# Reading a nanobody interface on an iron-only hydrogenase system regulator

The target is a bacterial iron-only hydrogenase system regulator, or possibly one domain of it.

Target sequence: MDSRVSVISIIIKDEEAAGTVNELLHEFRQYIVGRMGIPYRERKVSIISVVLDAPGDVTSSLSGKLGMIDGVSAKTLTAKM

Starting nanobody: QVQLQESGGGLVQAGGSLRLSCAASGRTDSINFMAWFRQTPGKEREFVAAILFRSGDTLYADSVKGRLTISRGNAKNTVSLQMNVLKPDDTAVYYCAAATRSGGEFDDYWGQGTQVTVSS

A model of the two together, with the target as the first chain:
């Protein structure tokens, strides 16, 4: 079983990074089951939760690339199978 | 156009249980998954649990694993969150969310939230 379901929680602290985040999610779009975006006005950040169905190396690649973007943090939770 | 209605929140003592429900109505055919999030004042809304509609696969945040269970309800397009062994730290507004995908476009829908308060 190579593919697993995961959630990546993405916090965009710098709104200038949103375009880069969206471009990266577009590159991985074939693995994305859905996403939810929340403007968090109290802290002036954007939060995106993305559900993926992908092999572990694909999920790790996306998570790592997100983490390299200035003003962005990402945390991944993987479903048990 | 999806509408979400939460129910089941309330006050409960630590160690107790609650069962939240969320019903989706409107154009529900494109819902890929439904989820629960929660938020305490001054903090980010955090992921709690999700269930994928076609596969039945579930996902849980580490902080709730083993205590909270998401499942499909008896009615179509309804999900439940069974909350056991509740702790004061579980006190939050709980939001139901639905994620849709149609023609490559993603949309998300949210309920108004239901308060859960866990007293010691």
């Amino acid at each position: 079983m190579d593919s697993r379901v995961s959630v990546i929680s993405i916090i965009i602290k710098d709104e200038e990074a949103a375009g880069t985040v969206n471009e990266l999610l577009h590159e991985f779009r074939q693995y994305i089951v859905g996403r939810m975006g929340i403007p968090y006005r109290e802290r002036k950040v954007s939060i995106i939760s993305v559900v993926l169905d992908a092999p572990g190396d694909v999920t790790s690649s996306l998570s790592g690339k997100l983490g390299m973007i200035d003003g962005v943090s990402a945390k991944t939770l993987t479903a048990k199978m | 156009q999806v509408q979400l209605q939460e129910s089941g929140g309330g006050l409960v003592q630590a160690g107790g249980s609650l069962r939240l429900s969320c019903a989706a109505s409107g154009r529900t055919d494109s819902i890929n998954f439904m989820a629960w999030f929660r938020q305490t004042p001054g903090k980010e809304r955090e992921f709690v649990a999700a269930i994928l509609f076609r596969s039945g696969d579930t996902l849980y945040a580490d902080s709730v694993k083993g205590r909270l269970t998401i499942s499909r309800g008896n009615a179509k397009n309804t999900v439940s969150l069974q909350m056991n062994v509740l702790k004061p730290d579980d006190t939050a507004v709980y939001y139901c969310a639905a994620a849709t995908r149609s023609g490559g476009e993603f949309d998300d829908y949210w309920g108004q939230g239901t308060q859960v308060t866990v007293s010691s």

The site consists mainly of strands, with hydrophobic target residues such as V5, V7, M36, V51 and L77, and a helix carrying R29 and Q30. All structures and outcomes here are computed, not measured in an assay.

Each candidate is compared with the template, the best design so far. Replacements are always in the binder, which is numbered sequentially rather than by an antibody scheme.

## CDR3 and CDR2 along the strands

What does D108N do in CDR3?

Prediction: The candidate underperforms in silico. D108 lies against target M36 and hydrogen-bonds to the backbone of target G37. Asparagine has a similar shape without the charge, yet no reliable pose emerges, and the contacts do not explain why.

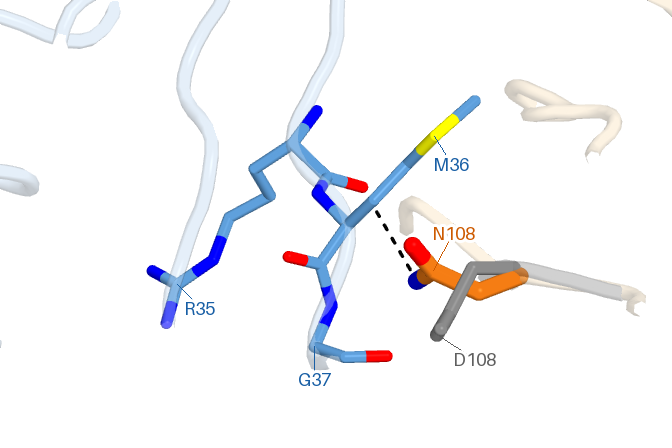
D108N near target R35, M36 and G37, with the old side chain gray, the new one orange and target residues blue. Throughout, dashed lines are the polar contacts of just the one model drawn; some don't hold up in repeat predictions, and the text doesn't count them.

How do D57I and L59V in CDR2 fare alongside G104Y in CDR3?

Prediction: The modelled interface improves, making this the template. D57 only grazes target V5 and M81, whereas I57 packs against V5. V59 keeps target V5, V7 and A79 and trades S6 for L77. Y104 reaches target R29, where glycine had no stable contact. Better hydrophobic coverage may help, but no single replacement can be credited.

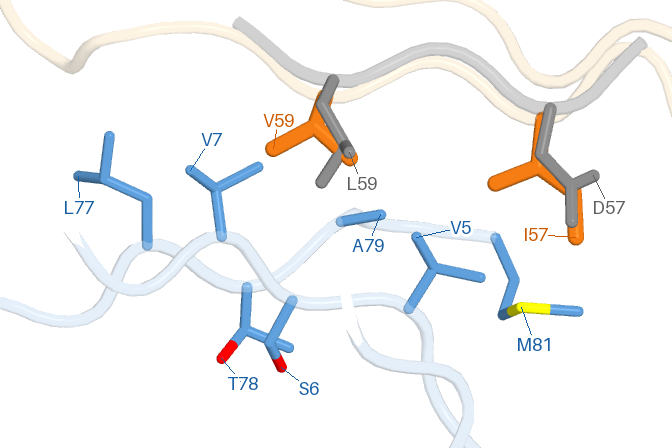
L59V and D57I beside target V5, V7, L77 and A79.

What follows from F106V in CDR3?

Prediction: The replacement is predicted to be deleterious. F106 spreads over target I32, G34 and R35, while the valine candidate has no dependable pose. A broad ring probably covers this stretch better than a short branch.

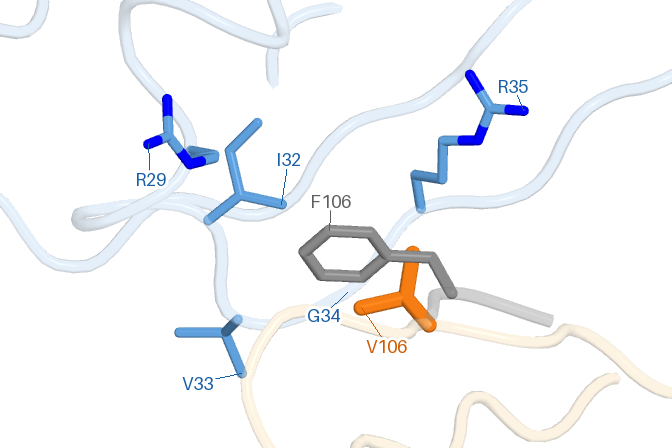
F106V near target I32, G34 and R35.

How does D108F compare with the template?

Prediction: The modelled interface deteriorates. Aspartate's contacts with target M36 and G37 give way to an uncertain pose. The rigid ring may be awkward to fit here.

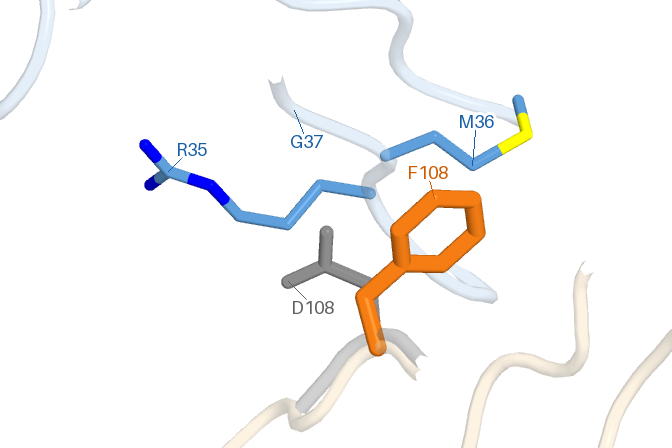
D108F beside target R35, M36 and G37.

What happens when L52N in CDR2 joins R101H and D107T in CDR3?

Prediction: The candidate underperforms severely in silico. In the template, L52 touches target V5 and V33, R101 hydrogen-bonds to the backbone of target I32, and D107 brushes target R35. The candidate cannot be placed reliably. A polar amide among valines could contribute, though the effects are inseparable.

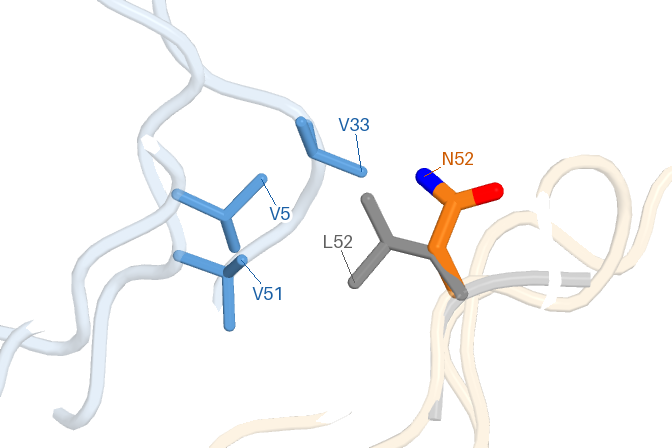
L52N overlaid on the template's pose, near target V5, V33 and V51.

What about L52V, I57L and D108L together?

Prediction: The set is predicted to be highly damaging. It alters both CDR2 residues resting on target V5, plus the aspartate bonded to target G37, and yields no trustworthy pose. All the new side chains are hydrophobic, so that property alone seems insufficient.

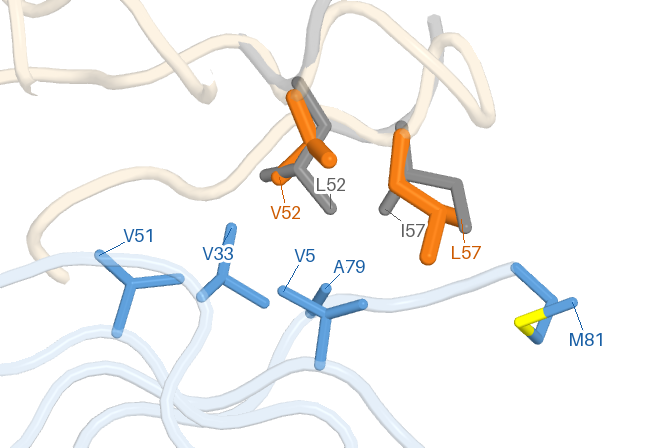
I57L and L52V overlaid on the template's pose, near target V5, V33 and V51.

## CDR1 beside the strands

What is the effect of N32S?

Prediction: It is predicted to be beneficial and enters the template. Like asparagine, serine touches target V33 and hydrogen-bonds to its backbone. The smaller polar group may fit more easily, although the unchanged contacts cannot establish that.

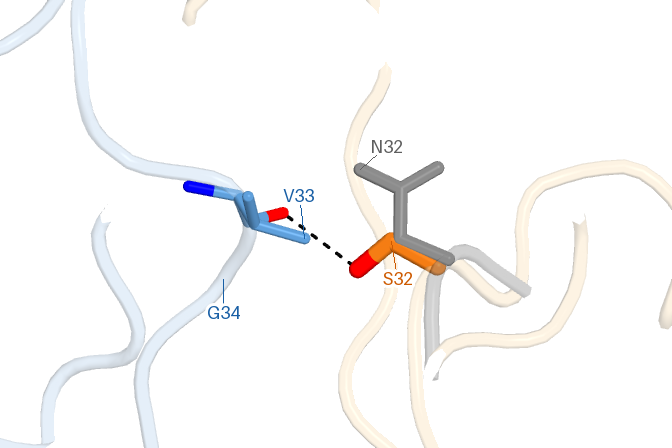
N32S beside target V33 and G34.

How does the neighboring replacement F33V fare?

Prediction: The candidate outperforms the template in silico by a wide margin and takes its place. Phenylalanine contacts target G34, M36 and V51; valine keeps V51 and picks up target V33. Binder F37 also loses touch with target I38. Valine suits these nonpolar neighbors, but the contacts leave the size of the gain unexplained.

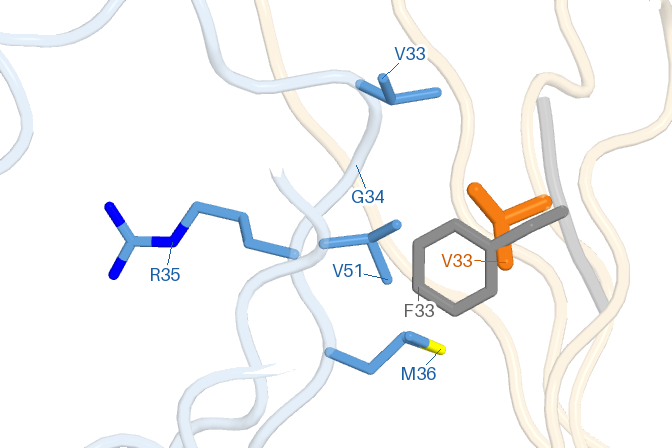
F33V among target V33, G34, M36 and V51.

What does V33Y do at the same binder position?

Prediction: It is predicted to be neutral, so valine stays. Tyrosine keeps target V33 and V51 and adds G34 and M36. Binder F37 regains target I38, while binder W110 loses M36. Since this ring is accommodated, smaller size alone is unlikely to explain valine's advantage over phenylalanine.

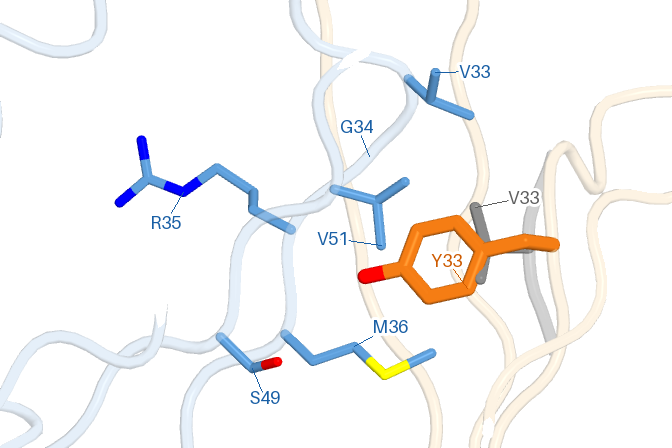
V33Y among target V33, G34, M36 and V51.

## CDR3 at the helix

Does Y104F change the outcome?

Prediction: It is predicted to be tolerated, without displacing the template. Either ring rests against target R29 and Q30, suggesting that the hydroxyl is dispensable. Framework residues K43 and E44 gain contact with target Y40, to no net benefit.

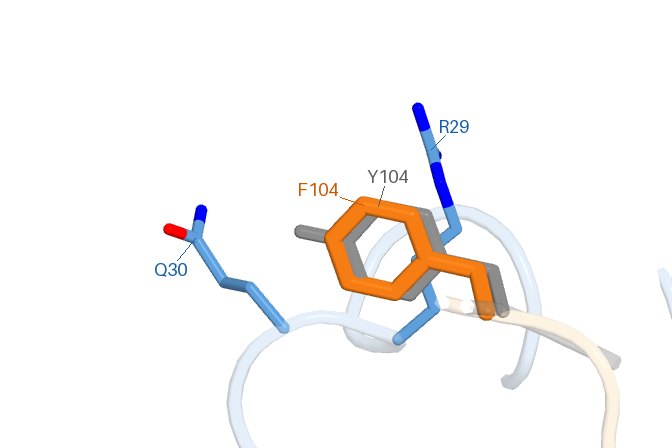
Y104F beside target R29 and Q30.

## The loops around target V33 and M36

How do A99N, R101A and D108N behave together in CDR3?

Prediction: The modelled interface deteriorates sharply. A99 sits against target G34 and M36; N99 keeps G34 but leaves M36 for R35, hydrogen-bonding to its backbone. A101 loses arginine's bond to target I32, while N108 preserves aspartate's contacts. Binder F106 gains target V33, but binder S32 no longer packs against it, and binder W110 loses M36. The new bond apparently cannot offset the combined losses.

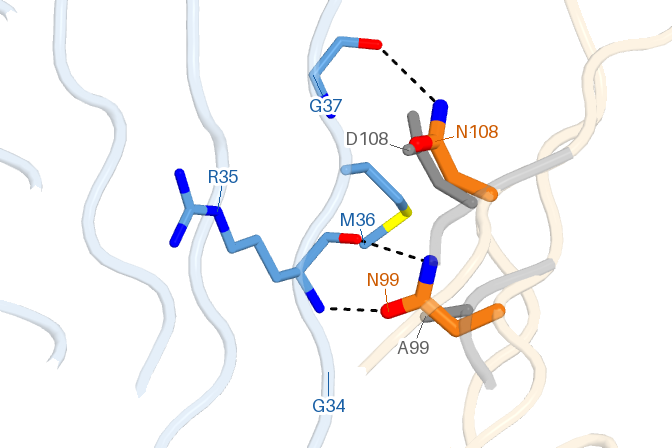
A99N and D108N along target G34, R35, M36 and G37.

What results from S32K, L52G and A99V, one in each CDR?

Prediction: The combination is predicted to be strongly deleterious, with no convincing pose. Long lysine replaces the serine bonded to target V33, glycine removes the side chain touching target V5 and V33, and valine adds bulk beside target G34 and M36. Any of these could contribute.

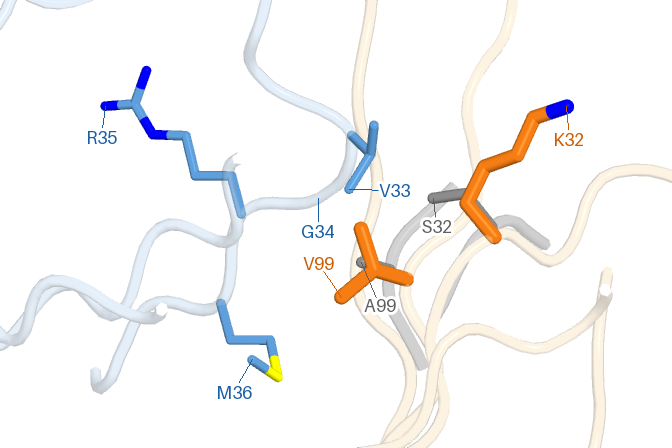
A99V and S32K near target V33, G34 and M36.

What does D108V do on its own?

Prediction: The modelled interface holds about level, and D108 is retained. Valine still touches target M36 but lacks the bond to G37. Binder W110 now bonds to that backbone instead, perhaps compensating, while binder A97 loses M36. In this template, an acid at 108 appears optional.

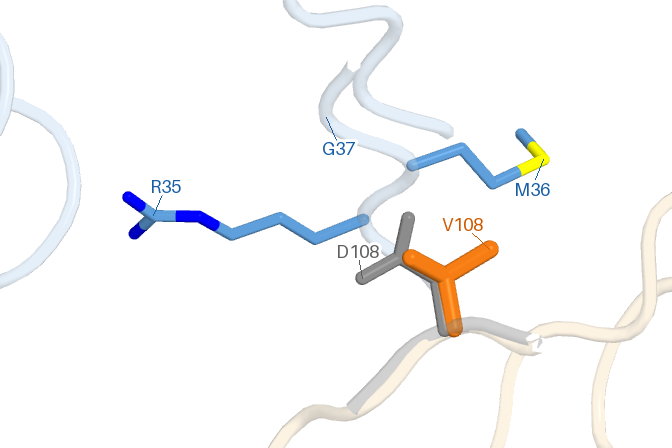
D108V beside target R35, M36 and G37.

How does L52M fare in CDR2?

Prediction: The candidate roughly matches the template in silico, so leucine remains. Methionine keeps target V5 and V33 and extends to V51. A flexible hydrophobic chain seems to serve equally well among these valines.

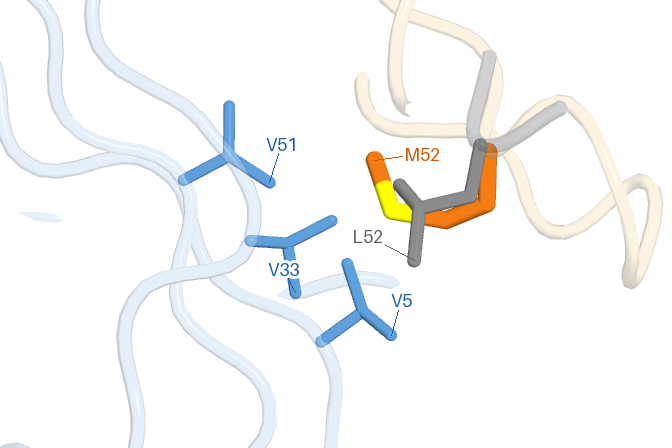
L52M near target V5, V33 and V51.

What is the outcome of A99Y in CDR3?

Prediction: It is predicted to be very damaging and is not kept. Alanine fits against target G34 and M36, whereas the tyrosine candidate lacks a credible pose. Space there is probably tight, consistent with the combinations containing N99 or V99.

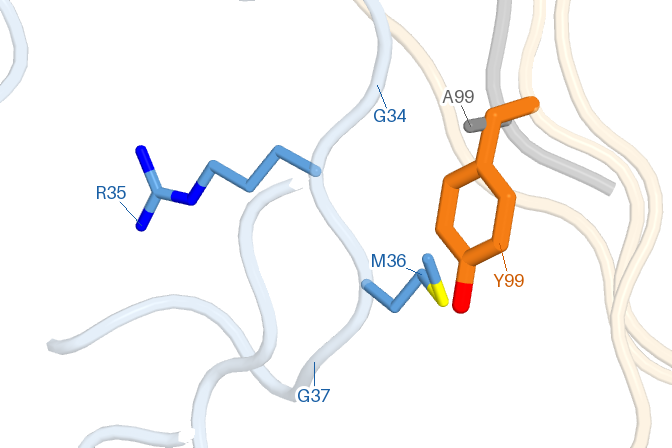
A99Y beside target G34, R35 and M36.

What does D107Y do in CDR3?

Prediction: The modelled interface deteriorates greatly, and the template stands. D107 only skims target R35, yet tyrosine leaves the pose unresolved. So slight a contact does not explain this; aspartate may support the loop's shape or complement the arginine's charge.

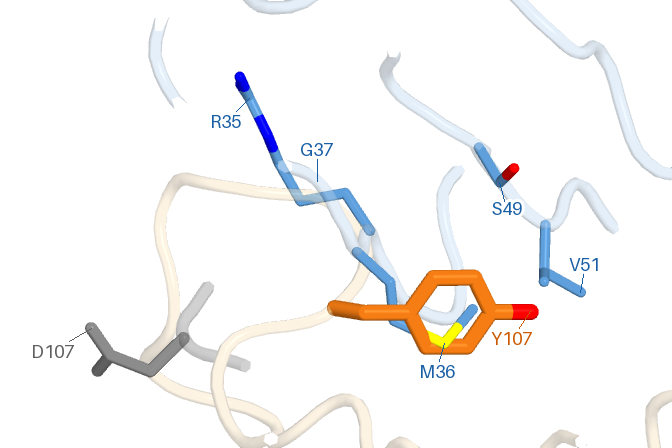
D107Y overlaid on the template's pose, near target R35, M36 and G37.

## The whole interface

The best design carries N32S, F33V, D57I, L59V and G104Y. It far outperforms the start in silico, and its predicted interface is moderately confident.

Final sequence: QVQLQESGGGLVQAGGSLRLSCAASGRTDSISVMAWFRQTPGKEREFVAAILFRSGITVYADSVKGRLTISRGNAKNTVSLQMNVLKPDDTAVYYCAAATRSGYEFDDYWGQGTQVTVSS

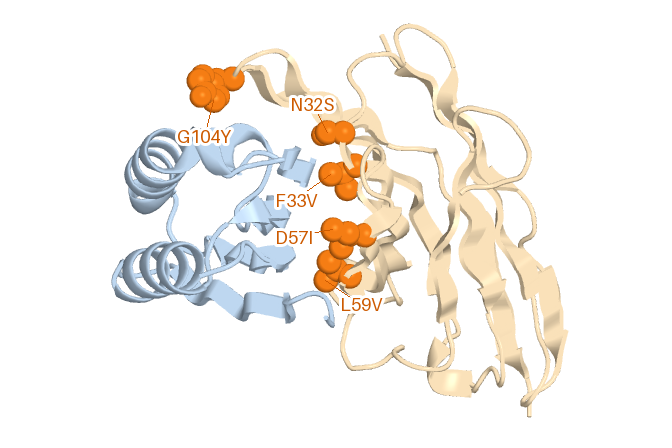
The final complex, with the target pale blue, the binder pale orange and side chains differing from the start as orange spheres.

The predictions favor hydrophobic coverage of the strands. Binder A35, F37, A97, A99 and W110 surround target M36, while binder F47, L52, I57 and V59 cover the patch of target V5, V7, V33, L77 and A79. Leucine or methionine suits binder position 52, and valine or tyrosine suits 33.

Toward the helix, the models favor phenylalanine at binder 106 and accept either tyrosine or phenylalanine at 104. Binder S32, R101 and D108 supply hydrogen bonds to the backbone of target V33, I32 and G37, respectively, though valine is tolerated at 108.

The predictions argue against tyrosine at binder 99 or 107, valine at 106, and phenylalanine at 33. Asparagine and phenylalanine at 108 also fare worse in the earlier templates. Overall, they favor a small residue at 99 and well-fitted side chains elsewhere, since extra contacts alone do not reliably improve predicted binding.